Researcher: The target is a bacterial DUF488 domain-containing protein.

Target sequence: MIRIKRLYDPAGEEDGYRILVDRLWPRGISKESARIDLWMKEIAPSADLRKWFCHDTAKWEEFTRHYTLELSEKREKLMEIKRLEREHQSVTLLYASKDTVHNQAQVLWQVLTEMAE

Starting minibinder: QKFTEEEDYKYYKRVNKILERIAKENGLSDEEAEKIKEYLEDFHDGNYKSDEEIEKEIKKLIKKLQQ

In silico complex, binder last:
Amino acid sequence: MIRIKRLYDPAGEEDGYRILVDRLWPRGISKESARIDLWMKEIAPSADLRKWFCHDTAKWEEFTRHYTLELSEKREKLMEIKRLEREHQSVTLLYASKDTVHNQAQVLWQVLTEMAE
Amino acid sequence: QKFTEEEDYKYYKRVNKILERIAKENGLSDEEAEKIKEYLEDFHDGNYKSDEEIEKEIKKLIKKLQQ
């Protein structure tokens, strides 16, 4: 099971292995207080892509396409997430953005779910 | 230059602490503080900055945000 949860929402046992997928460390929180098991900043969208997107939801479809392309070059990291899912039965992708719909974790989840086993 | 993940974590925690203080002093909303944090990414790229450099850049960015 791969889940998505906003970092600032309460952690639960069902979350399994908790992976932060933001490039920059979130404000107002430590690794311990957020119960983050792994900060995988390398999987996050590039700086150029994030600056171009700048939370502009009109760009969402193009952002999704570009980030999916970036992820195609990060197969080792994607496979690491799939391995952690097998080991822990579930993984939760954590993101800090207030936008629960138009954030990078949603795209990453789609890519991971569509990967061949 | 490449830095370890632990060095990055400690650096960005320090940056976040400075940003929280200056944002409070200048009455920034949470949204405004988050924008400043995102703008700072280019400033950090490849090098860790001193507290003084970080404060100066944050104050500069606040002025731009408020214009």
């Amino acid at each position: 099971m791969i889940r998505i949860k906003r970092l600032y929402d309460p952690a639960g046992e069902e979350d399994g292995y908790r992976i932060l997928v933001d490039r920059l460390w979130p404000r107002g929180i430590s690794k311990e207080s957020a119960r983050i098991d792994l900060w995988m900043k390398e999987i996050a969208p590039s700086a150029d892509l994030r600056k171009w997107f700048c939370h502009d939801t009109a760009k969402w479809e193009e952002f999704t396409r570009h980030y999916t392309l970036e992820l195609s070059e990060k197969r080792e990291k994607l496979m690491e997430i799939k391995r952690l899912e097998r080991e822990h039965q579930s993984v939760t992708l954590l993101y800090a953005s207030k936008d629960t719909v138009h954030n990078q974790a949603q795209v990453l989840w789609q890519v991971l779910t569509e990967m061949a086993e | 230059q490449k830095f370890t993940e632990e060095e990055d974590y400690k650096y960005y925690k320090r940056v976040n602490k400075i940003l929280e203080r200056i944002a409070k002093e200048n009455g920034l909303s949470d949204e405004e503080a988050e924008k400043i944090k995102e703008y700072l990414e280019d400033f950090h790229d490849g090098n860790y900055k001193s507290d003084e450099e970080i404060e100066k850049e944050i104050k500069k960015l606040i002025k731009k945000l408020q214009q």

Modeller: All the structures and binding effects here are computed predictions, not measurements.

Researcher: Is binding lower or higher after Glu20Asp in the binder's first helix?

Modeller: Higher, by prediction, so this becomes the current lead. Glu20 lies against target Arg27 and forms a salt bridge with it, and the shorter aspartate keeps that bridge. It may hold the charge in place with less flexibility to lose, though contacts also shift elsewhere.

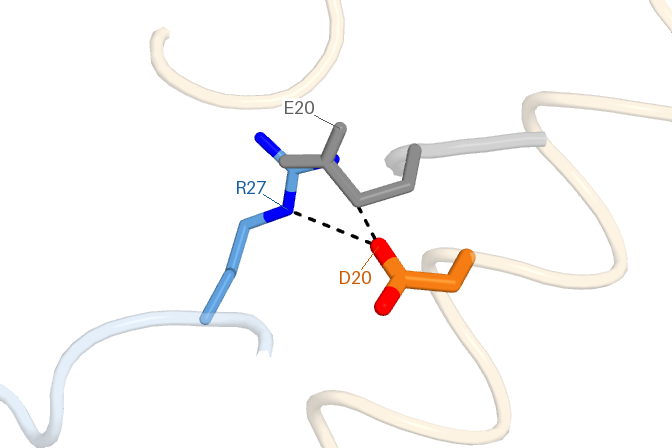
Glu20Asp beside target Arg27, with the old side chain gray, the new one orange and target residues blue. Each close-up shows one of several predicted models, with close polar atoms joined by dashes; the text follows the consensus of the predictions, so the two can differ.

Researcher: Is binding better after Lys13Glu and Glu34Leu, or not?

Modeller: Not. It's predicted to be far worse. Binder position 13 goes from resting on target Ser30 to grazing it, while position 34, in the second helix, loses its salt bridge to target Arg27. Either the charge reversal or the lost acid could be responsible.

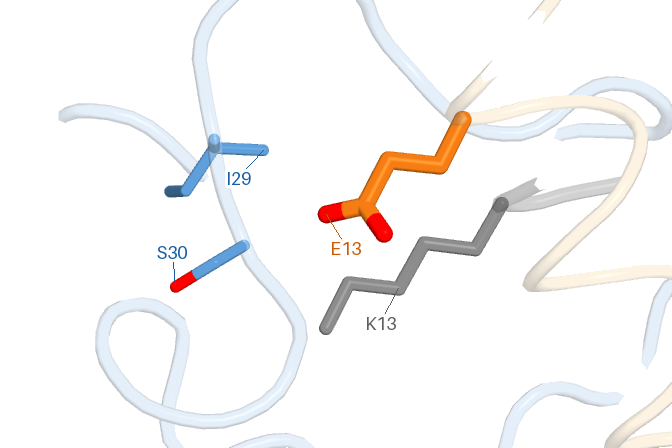
Lys13Glu with target Ile29 and Ser30.

Researcher: How would Glu41Tyr change the interaction with the target?

Modeller: It would weaken it, the prediction says. Glu41, in the binder's second helix, touches target Leu24 and pairs with Arg50. Tyrosine keeps the Leu24 contact and hydrogen-bonds to target Arg23, but loses the salt bridge. An acid seems better suited to this arginine-rich patch.

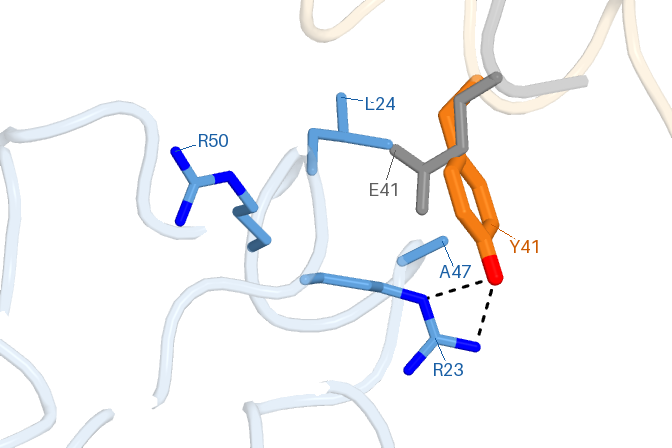
Glu41Tyr with target Arg23, Leu24, Ala47 and Arg50.

Researcher: Is binding lower or higher after Glu5Gln, Tyr9Trp and Glu41Leu?

Modeller: Far lower, as modelled, and the binder can't be placed reliably, so its new contacts are unknown. In the current lead, first-helix Glu5 pairs with target Lys31, and Tyr9 nestles against target Trp25, Lys31 and Trp39. Removing bridging acids and enlarging that ring could each hurt.

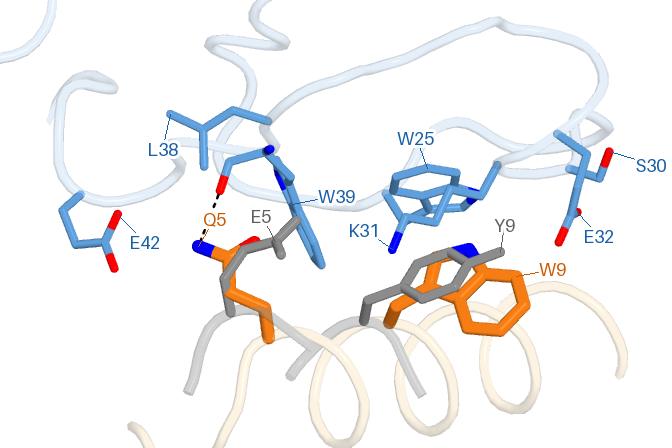
Tyr9Trp and Glu5Gln near target Trp25, Lys31 and Trp39.

Researcher: Is binding better after Tyr9Phe, Glu34Leu and Glu38Gly, or not?

Modeller: It's predicted to be far worse, again without a trustworthy arrangement. Phenylalanine lacks the hydroxyl that Tyr9 can offer to the backbone of target Lys31, and leucine can't pair with target Arg27. Binder Glu38 only brushes target Leu24, but glycine could loosen the second helix. These effects can't be separated here.

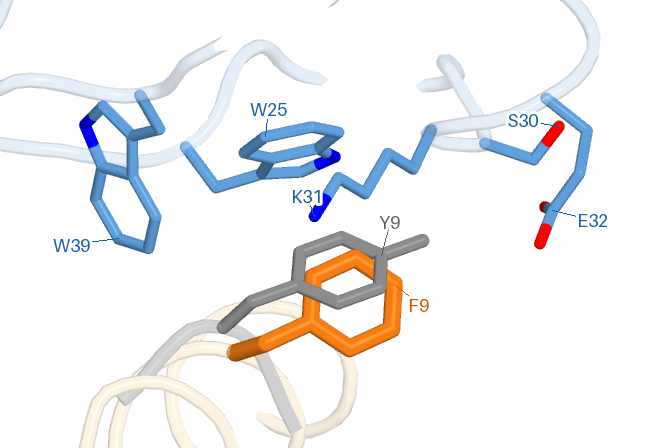
Tyr9Phe near target Trp25, Lys31 and Trp39.

Researcher: How would Glu34Leu alone change the interaction?

Modeller: It would greatly weaken predicted binding. The salt bridge to target Arg27 goes, and leucine finds no lasting partner. New bridges from binder Asp30 to target Lys98 and binder Glu38 to target Arg50 don't compensate. I infer that this polar site disfavors a hydrophobic side chain, which could account for both earlier rounds containing it.

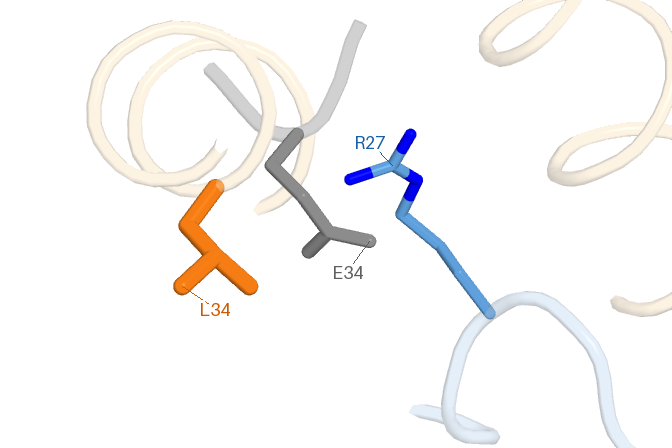
Glu34Leu with target Arg27.

Researcher: Is binding lower or higher after Tyr9Arg, Ala33Gly and Asp42Tyr?

Modeller: Far lower, by prediction. Arg9 keeps tyrosine's neighbors but loses the hydrogen bond to the backbone of target Lys31, whose salt bridges to binder Glu5 and Glu6 also vanish. In the second helix, Tyr42 trades a salt bridge with target Lys51 for contact with Ala47 and Lys51, while Gly33, like alanine, only skims target Arg27. Poorer charge matching is a plausible shared cause.

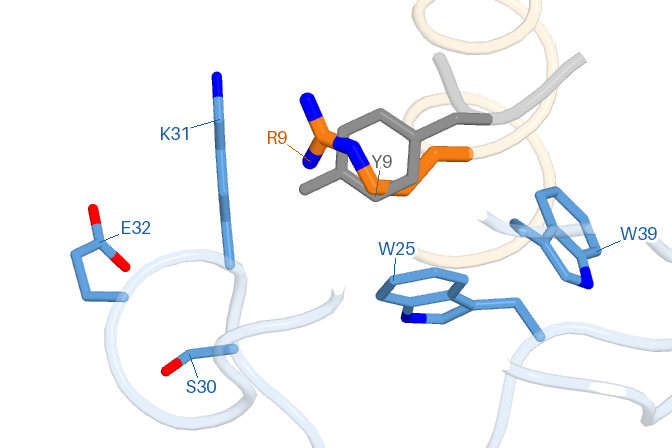
Tyr9Arg near target Trp25, Lys31 and Trp39.

Researcher: Is binding better after Ala33Pro, or not?

Modeller: Not better; the prediction is essentially unchanged. Proline sits more snugly against target Arg27, while binder Asp30 switches its salt bridge from Arg27 to target Lys98. Gains and losses may cancel, and the current lead still carries only Glu20Asp.

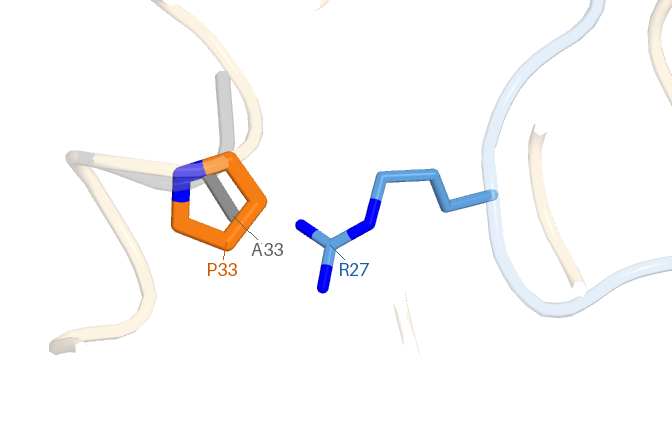
Ala33Pro with target Arg27, the old binder overlaid on the new pose.

Researcher: How would Glu34Asp and Glu38Tyr change the interaction?

Modeller: They would strengthen it, as modelled, and both join the current lead. Where Glu38 hardly reaches the target, Tyr38 lies against its Leu24, Arg50, Lys51 and Cys54 and hydrogen-bonds to its His55. Asp34 stays acidic but exchanges the bridge to target Arg27 for a hydrogen bond to His55. The ring probably fills an underused surface, though neither substitution is tested alone.

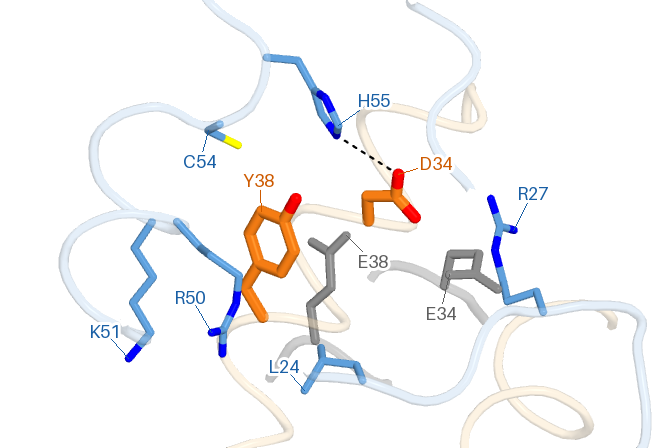
Glu38Tyr and Glu34Asp with target Leu24, Arg27, Arg50, Lys51, Cys54 and His55.

Researcher: Is binding lower or higher after Lys13Arg and Gly46Lys?

Modeller: Lower, by prediction. Arg13 keeps lysine's contact with target Trp25 and adds Ser30 and a hydrogen bond to the Ile29 backbone. Binder loop position 46 has no stable target partner either way. However, binder Asp34 loses its bond to target His55, and binder Tyr38 slips off target Leu24 and Lys51, which may outweigh the gain.

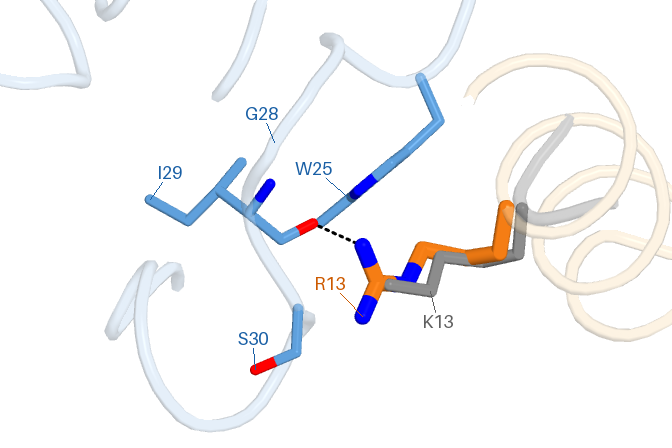
Lys13Arg with target Trp25, Gly28, Ile29 and Ser30.

Researcher: Is binding better after Lys13Arg, Tyr48Asn and Gln66Leu, or not?

Modeller: Better, yes, in the prediction, and all three enter the current lead. Arg13 makes the same new contacts, now with the Asp34 and Tyr38 interactions preserved, and binder Glu31 gains a bridge to target Lys98. Binder positions 48, in a loop, and 66, in the third helix, don't engage the target before or after. Credit can't be divided, but Gly46Lys now looks suspect in the previous round.

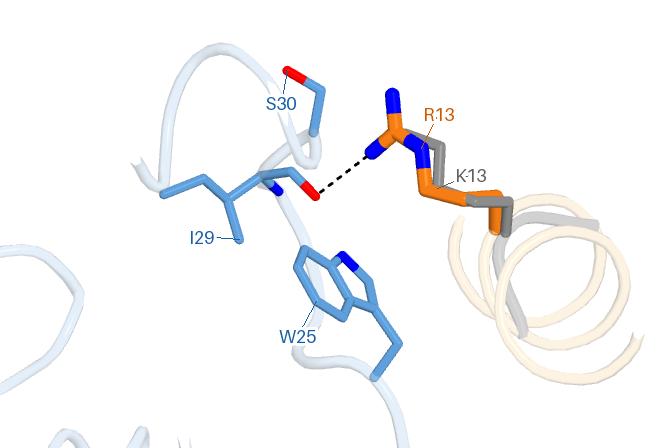
Lys13Arg with target Trp25, Ile29 and Ser30.

Researcher: How would Asp45Glu and Lys49Gly change the interaction?

Modeller: They would be expected to weaken it. Neither loop position holds onto the target in either form. Binder Glu31 loses its bridge to target Lys98, and binder Asp34 sits less closely against target His55, suggesting an indirect effect.

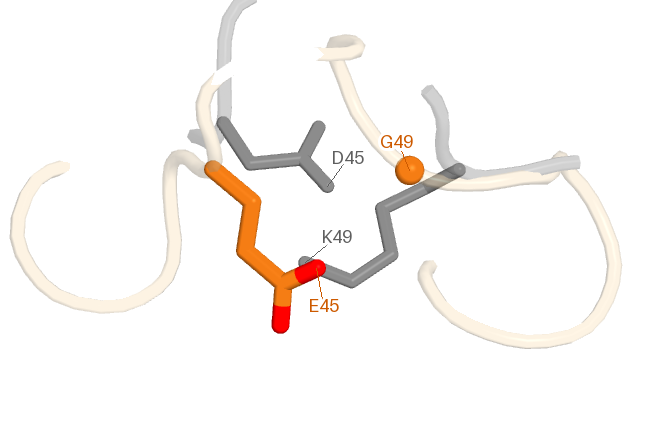
Asp45Glu and Lys49Gly, with no target residue close enough to draw.

Researcher: Is binding lower or higher after Phe3Tyr and Lys35Gln?

Modeller: Far lower, as computed. Near the binder's N-terminus, position 3 loses a faint contact with target Lys41. In the second helix, Lys35 rests on target Cys54, whereas glutamine doesn't, and binder Asp34 loses its hydrogen bond to target His55. A looser hold on that target loop may contribute, but neither substitution is isolated.

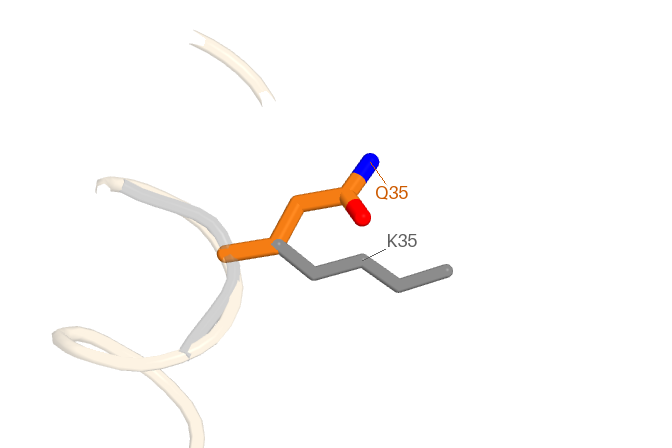
Lys35Gln, the old binder overlaid on the new pose, with no target residue close enough to draw.

Researcher: Is binding better after Asp45Glu alone, or not?

Modeller: Not. It's predicted to be far worse. Neither acid makes a lasting target contact, and the only contact change is an added bridge from binder Glu6 to target Lys31. The contacts don't explain this result.

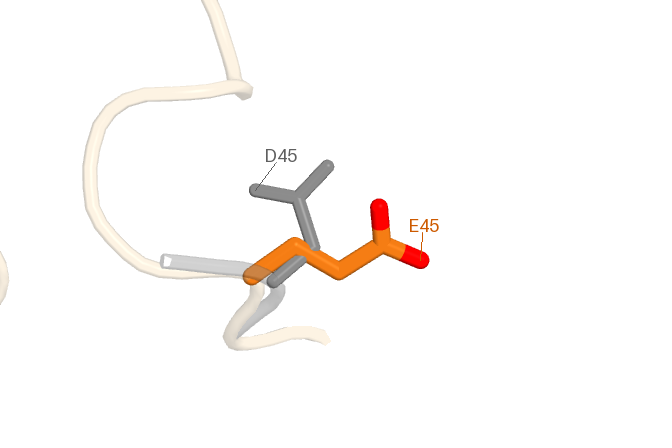
Asp45Glu, with no target residue close enough to draw.

Researcher: How would Asp8Ile, Asp45Glu and Gly46Lys change the interaction?

Modeller: They would greatly weaken it, by prediction. Asp8, in the binder's first helix, bridges to target Arg23 and Lys41 and touches Trp39; isoleucine keeps only the Trp39 contact. The loop positions still don't engage the target. Since Asp45Glu is so costly alone, isoleucine's share is unclear.

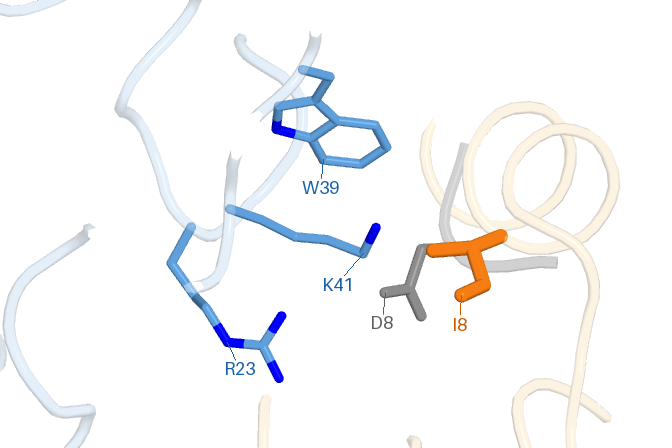
Asp8Ile with target Arg23, Trp39 and Lys41.

Researcher: Is binding lower or higher after Arg14Lys?

Modeller: Neither; predicted binding is essentially the same, and the current lead stands. This first-helix position has no settled target partner with either side chain and keeps its charge. Binder Glu31 loses its bridge to target Lys98, so that bridge appears dispensable.

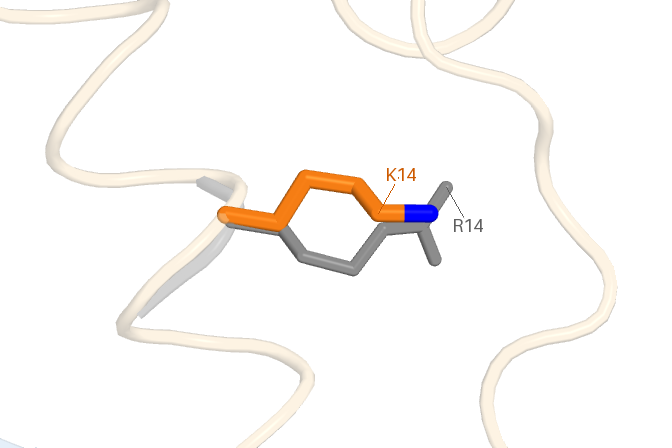
Arg14Lys, with no target residue close enough to draw.

Researcher: Is binding better after Asp8Ile and Val15Ala, or not?

Modeller: It's worse, as modelled. Ile8 loses the bridges to target Arg23 and Lys41 and only grazes Trp39 and Lys41. That suggests the acid matters, although trimming Val15, which doesn't engage the target, could affect the binder's own fold.

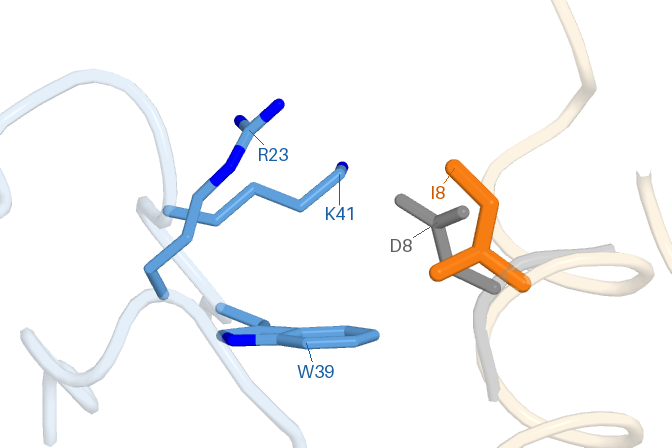
Asp8Ile with target Arg23, Trp39 and Lys41.

Researcher: Which design is best overall?

Modeller: The one carrying Lys13Arg, Glu20Asp, Glu34Asp, Glu38Tyr, Tyr48Asn and Gln66Leu. It's predicted to bind far better than the start, with a confidently modelled interface.

Final sequence: QKFTEEEDYKYYRRVNKILDRIAKENGLSDEEADKIKYYLEDFHDGNNKSDEEIEKEIKKLIKKLLQ

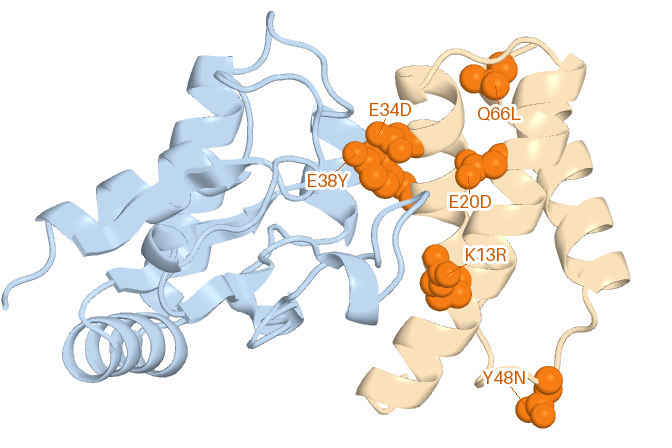
The final complex, with the target pale blue, the binder pale orange and side chains that differ from the start as orange spheres.

Researcher: What does this target want from a binder?

Modeller: The predictions favor acids facing its basic residues. Binder Asp20, Asp30 and Asp34 all pair with target Arg27 in the final design. Binder Glu5 meets target Lys31, Asp8 meets target Arg23 and Lys41, Glu41 meets target Arg23 and Arg50, and Asp42 meets target Lys51.

Between those charges, they favor aromatic rings and hydrogen-bond donors. Binder Tyr9 and Tyr12 cover target Trp25, and binder Tyr38 spans target Leu24 and the patch from Arg50 to His55. Binder Arg13, Asn16 and Lys37 bond to the backbone of the target loop running from Trp25 to Ile29.

On the binder, they disfavor leucine at 34, tyrosine at 41 and glutamate at 45. Replacing Asp8, Tyr9, Lys35 or Gly46 also looks risky, though that evidence comes only from combined substitutions. As Asp45Glu shows, even a conservative change with no target contact can sharply lower predicted binding.